Substitutions in a minibinder against a CD2-associated protein-like target

The target is a CD2-associated protein-like sequence from Clupeocephala, possibly a single domain of the protein.

Target sequence: MEVLVLLDFEATMSDELTVHVGDVVKNVSKGKEEGWLEGELRGKRGMFPSNFAKEVPVYLIGDSNREPRSMRKCKFPL

Starting binder: GVREALREVFEELVEEGADEEETMRAAARFVSAVLEEAAEKGNIEEVAEDLKEEAEELGEEYGAEEIAEIFKDIIESVVEAIKAKLARLS

All structures and binding effects described here are computed, and none comes from a measurement.

The first candidate carries E20→D, A28→M, S32→G and I82→T, and its predicted affinity falls below that of the starting binder, our baseline. The binder's M28 rests against target L4, L6 and V21, which alanine only grazed. However, G32 lacks the hydroxyl of serine and loses the hydrogen bond to the target's L6 backbone. The shorter D20 leaves target L60 and F76, and T82 hardly reaches target L7. The pose shifts, and these losses probably outweigh the added packing.

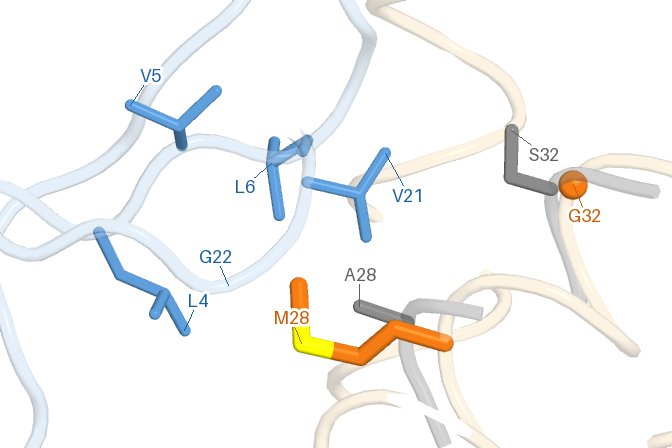
A28→M and S32→G near target L4, L6 and V21, with the old binder laid onto the new pose, old side chains in gray, new ones in orange and target residues in blue. Dashes in these pictures mark polar contacts in a single prediction; only those that persist from model to model count as bonds in the text.

The D19→Y, A28→L, A81→I variant loses a great deal of predicted affinity. It has no dependable pose, so its contacts cannot be read. In the baseline, binder A28 and A81 both lie near target L6, and larger side chains may crowd that spot.

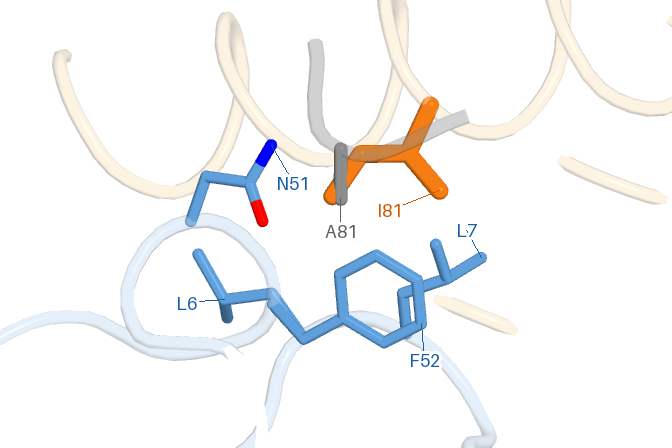
A81→I beside target L6, L7, N51 and F52.

With R25→K, D73→E and A81→T, the binder is expected to associate less readily than the baseline. Its T81 keeps target L6 and L7 and adds F52. Both charge-preserving substitutions, though, lose an interaction as the pose shifts: K25 drops the hydrogen bond to the target's G22 backbone, and E73 drops the salt bridge to target K54. Side-chain geometry seems to matter as well as charge.

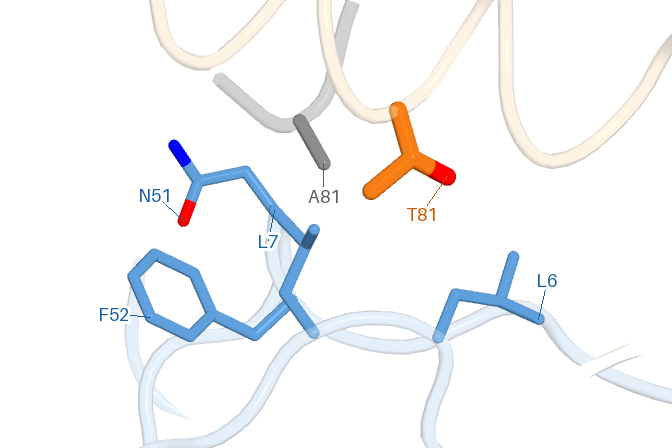
A81→T beside target L6, L7, N51 and F52.

The S32→V, D73→E, S77→L variant should bind far less tightly than the baseline. The model cannot place it reliably. Valine has no hydroxyl to offer the target's L6 backbone, and glutamate again replaces the partner of target K54, so both polar anchors may be compromised.

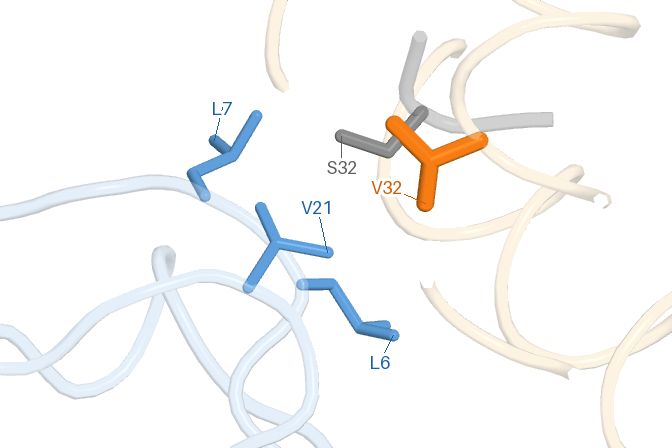
S32→V beside target L6, L7 and V21.

Under R25→Y, I74→V and K85→F, predicted affinity moves downward. Binder Y25 lies against target G22 and P68 but lacks arginine's hydrogen bond. The smaller V74 no longer reaches target K54, and F85 keeps target F52 while giving up L7. The shifted pose also breaks the hydrogen bond from binder S32, and new packing elsewhere apparently does not compensate.

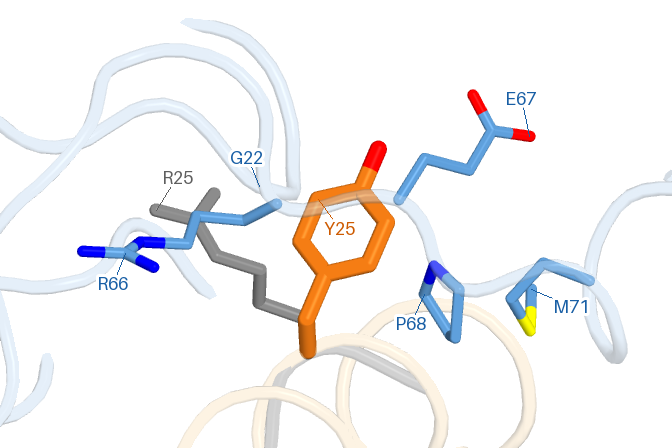
R25→Y near target G22, R66 and P68, with the old binder laid onto the new pose.

The E20→D, E66→T, I74→L, I82→V variant loses affinity in the model. Binder V82 still covers target L7, but D20 only brushes target L60, and L74 only brushes target K54. Position 66 has little contact to lose. Thinner packing in a shifted pose is a plausible cause, even though binder A18 and D19 now meet target Y59.

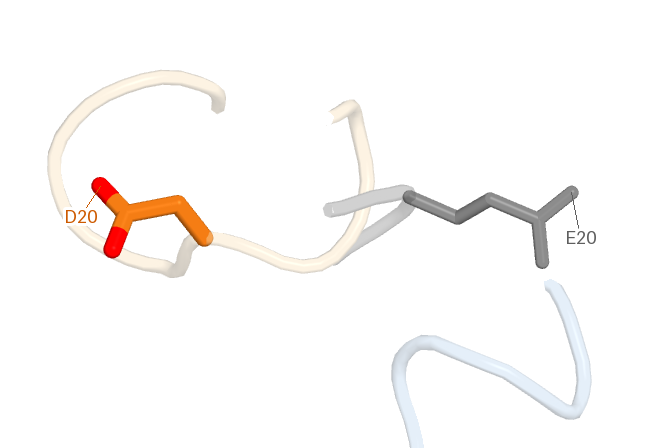
E20→D, with the old binder laid onto the new pose and no target residue near enough to draw.

A binder with E20→D, R25→Q and E36→M is predicted to associate less readily than the baseline. The new side chains look serviceable: D20 trades its packing for a salt bridge with target R66, Q25 retains the hydrogen bond to target G22, and M36 stays on target L7. The cost may lie in the shift of pose, which separates binder M24 from target V56 and binder I74 from target K54.

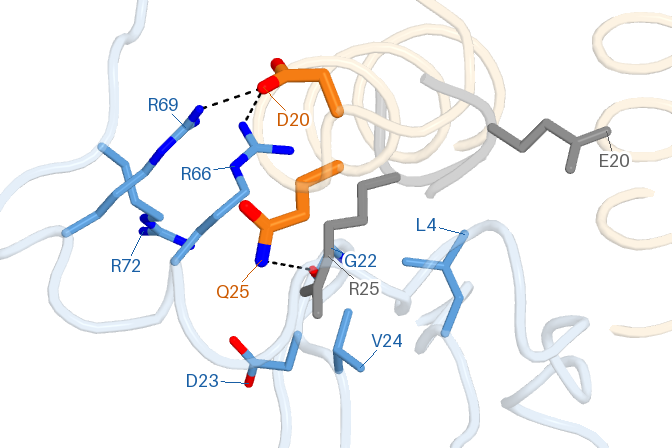
R25→Q and E20→D near target G22, V24 and R66, with the old binder laid onto the new pose.

The M24→V, R25→Y, A28→L variant should bind less tightly than the baseline. Binder V24 moves from target L4 and V56 to L60, and Y25 touches target G22 without a hydrogen bond. Binder L28 settles against target L4, L6 and V21, but the pose shifts and binder S32 and I74 lose their hold on target L6 and K54, respectively. More bulk at position 28 may displace the helix.

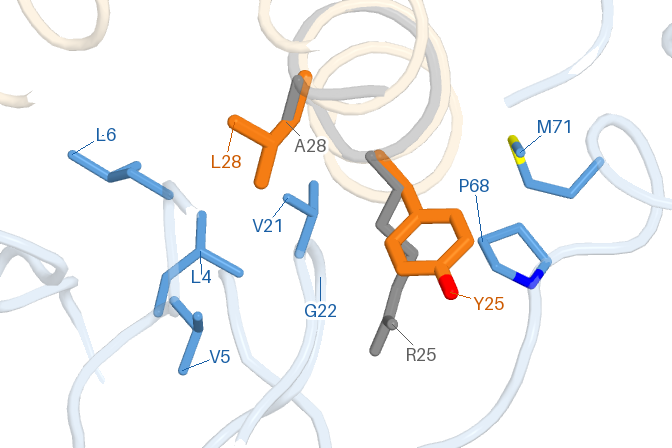
A28→L and R25→Y near target L4, L6, V21 and G22, with the old binder laid onto the new pose.

Under D19→W, A28→G and K85→M, computed affinity drops sharply. No trustworthy pose emerges, and so contacts offer no explanation. Glycine could destabilize the binder's second helix, while methionine replaces the lysine that covers target L7 and F52.

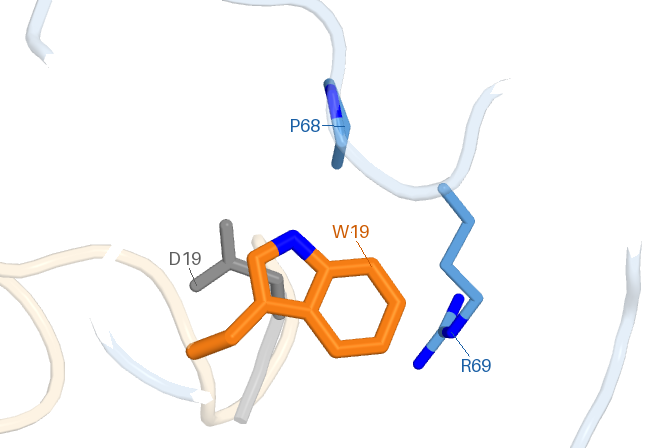
D19→W near target P68 and R69, with the variant laid onto the baseline pose.

The E20→K, E21→A, R88→E variant roughly keeps its predicted affinity, and the baseline stays. Binder K20 still leans on target L60, presumably through its long aliphatic stem. Binder A21 gives up packing on target I61 and a hydrogen bond to the G62 backbone, while position 88 remains peripheral. The small net effect suggests that glutamate at position 21 contributes little.

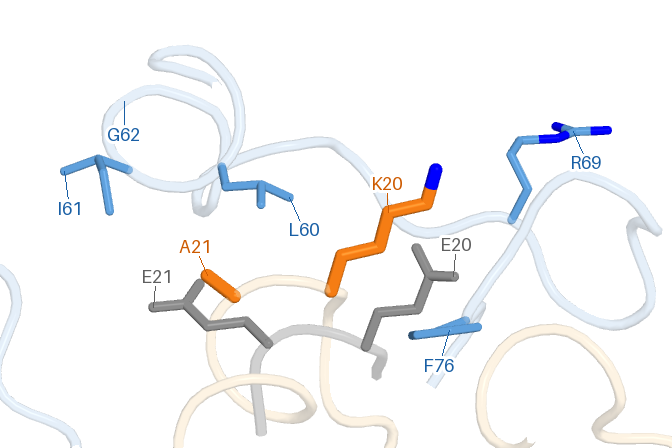
E20→K and E21→A near target L60, I61, G62 and F76.

With S32→K, S77→E and V78→Y, the binder is expected to associate far less readily than the baseline. Its placement is uncertain. In the baseline, binder S32 and V78 both sit against target L6, where lysine and tyrosine may simply be too large.

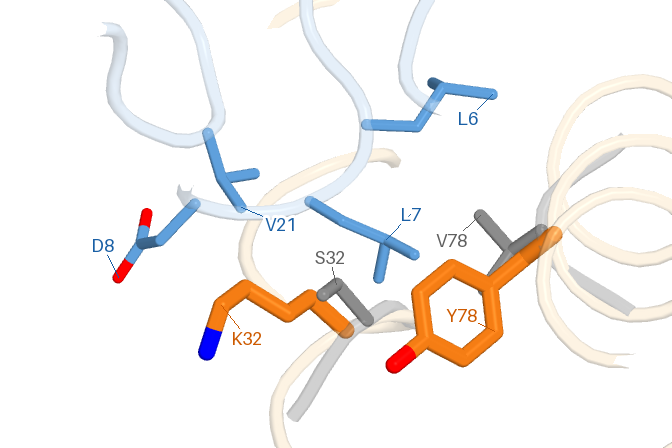
S32→K and V78→Y near target L6, L7 and V21, with the variant laid onto the baseline pose.

The R29→G, E66→Q, D73→N, V78→R variant should bind much less tightly than the baseline. Again the pose is unresolved. Likely liabilities are an arginine facing the hydrophobic target L6, the loss of the negative charge opposite target K54, and a glycine where arginine covered target V21.

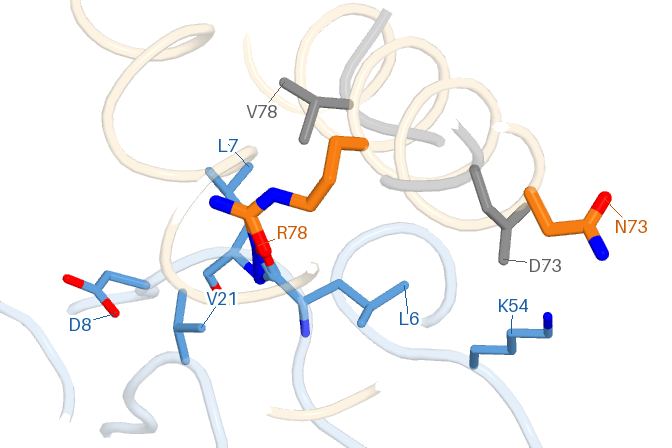
V78→R and D73→N near target L6, L7 and K54.

Under M24→L, A28→Q, V78→N and A81→L, predicted affinity moves steeply downward. The binder adopts a different pose. Its L24 leaves target L4 and V56 for L7, Q28 hydrogen-bonds to the target's D8 backbone, and L81 lies among target F9, W36, P49 and F52. Binder N78 leaves target L6. These new contacts appear to be a poor exchange for the original fit.

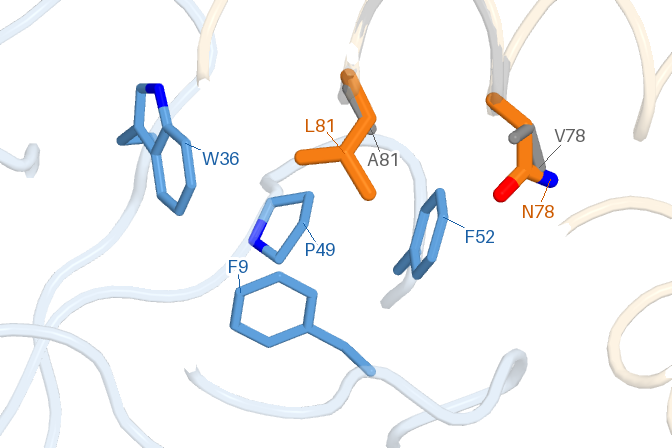
A81→L and V78→N near target F9, W36, P49 and F52, with the old binder laid onto the new pose.

The V14→L, R25→I, N43→M variant gains predicted affinity and becomes the baseline, carrying all three substitutions forward. Binder I25 exchanges the hydrogen bond to target G22 for nonpolar packing on G22 and V24. Neither L14 nor M43 makes steady contact, so I25 is the likeliest contributor, although effects on the binder's fold cannot be excluded. Binder M24 moves from target V56 to K54, and binder E21 now sits near the like-charged target E2.

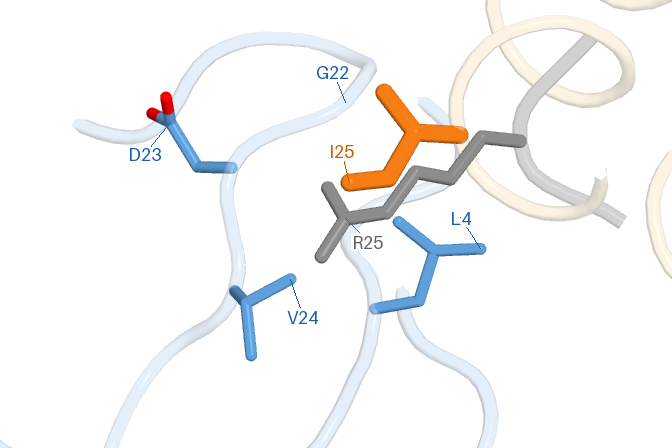
R25→I beside target L4, G22, D23 and V24.

A binder with E20→K, I25→R and D73→K is predicted to associate less readily than this new baseline. Its K20 keeps target L60 but loses a hydrogen bond that E20 now makes to target Y59. The restored R25 only skims target G22 and V24. Binder K73 forfeits the salt bridge to target K54, as expected when a positive charge replaces a negative one. Any of these losses could contribute.

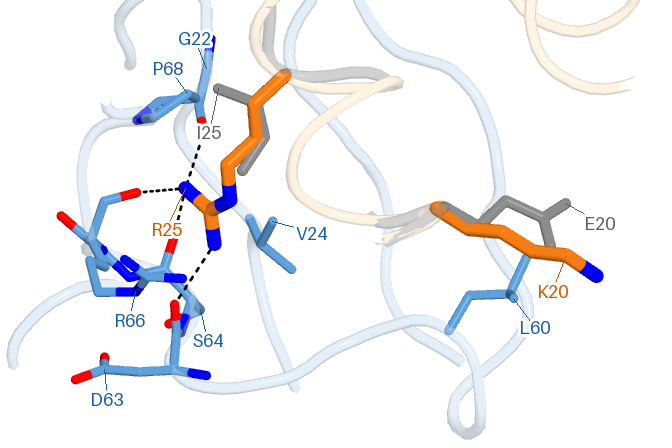
I25→R and E20→K near target G22, V24 and L60, with the old binder laid onto the new pose.

The R29→E, S32→M, E65→I, K85→F variant should bind far less tightly than the baseline. It yields no credible pose. Methionine removes the hydroxyl facing the target's L6 backbone, and the binder side chains covering target V21 and L7 change too, so the cause cannot be assigned to one position.

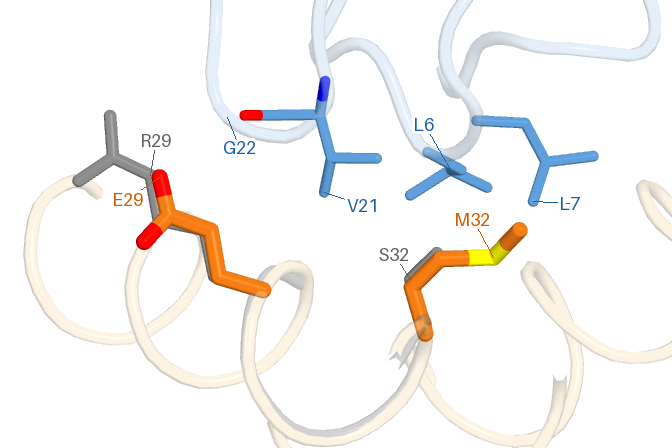
R29→E and S32→M near target L6, L7, V21 and G22, with the variant laid onto the baseline pose.

Under D19→S, E21→K, A26→E and E36→Q, predicted affinity rises greatly, and all four substitutions are kept. Binder K21 turns the like-charge encounter with target E2 into a salt bridge, rests on target V24, and hydrogen-bonds to the backbone of target L60 and D63. Binder S19 makes no steady contact, E26 only grazes the target, and Q36 stays on target L7. As the pose shifts, binder E22 pairs with target R66 and binder R29 reaches target P68. The charge reversal at position 21 is the most persuasive explanation, though it is not tested alone.

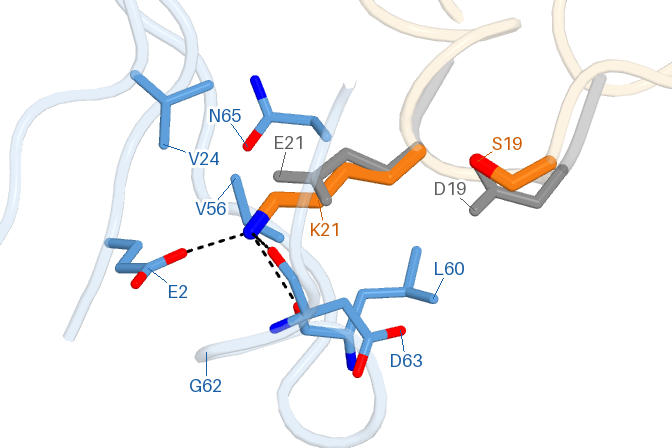
E21→K and D19→S near target E2, V24, L60 and D63, with the old binder laid onto the new pose.

This candidate is the best overall, with a confidently modelled interface and predicted binding far stronger than at the start. It carries V14→L, D19→S, E21→K, R25→I, A26→E, E36→Q and N43→M.

Final binder: GVREALREVFEELLEEGASEKETMIEAARFVSAVLQEAAEKGMIEEVAEDLKEEAEELGEEYGAEEIAEIFKDIIESVVEAIKAKLARLS

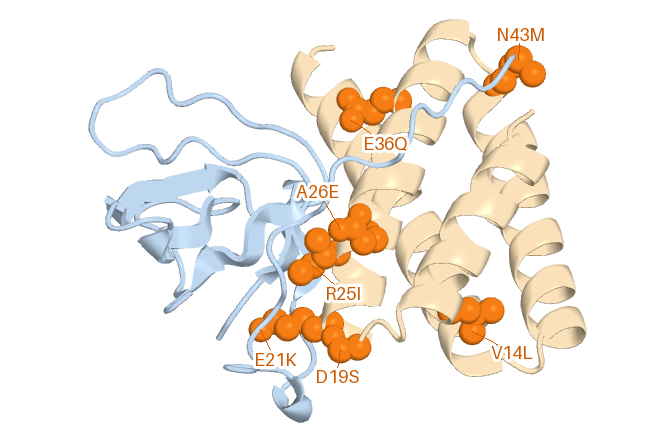
The whole final complex, with the target in pale blue, the binder in pale orange and side chains that differ from the start as orange spheres.

The predictions favor a binder whose second and fourth helices fit closely over target L4, L6, L7 and V21. That means small side chains at binder A28 and A81, a serine at 32 for the L6 backbone, and nonpolar packing from M24, V78 and I82. The binder's K85 covers target L7 and F52, while its D73 and I74 hold target K54.

Toward the start of the second helix, the models favor isoleucine at 25 against target G22 and V24, lysine at 21 opposite target E2, and a long side chain at 20 for target L60. Acidic binder residues E12, E16 and E22 complement target R72, R69 and R66, and binder F30 and V34 cover target C74 and F76, though none of these positions is varied.

The changes to avoid are added bulk at binder positions 28, 32 and 81, polar or large residues at 78, shortening E20 to aspartate, and replacing S32 or D73. Each appears only in candidates with weaker predicted binding, but always alongside other substitutions, so these are trends across candidates and not isolated effects.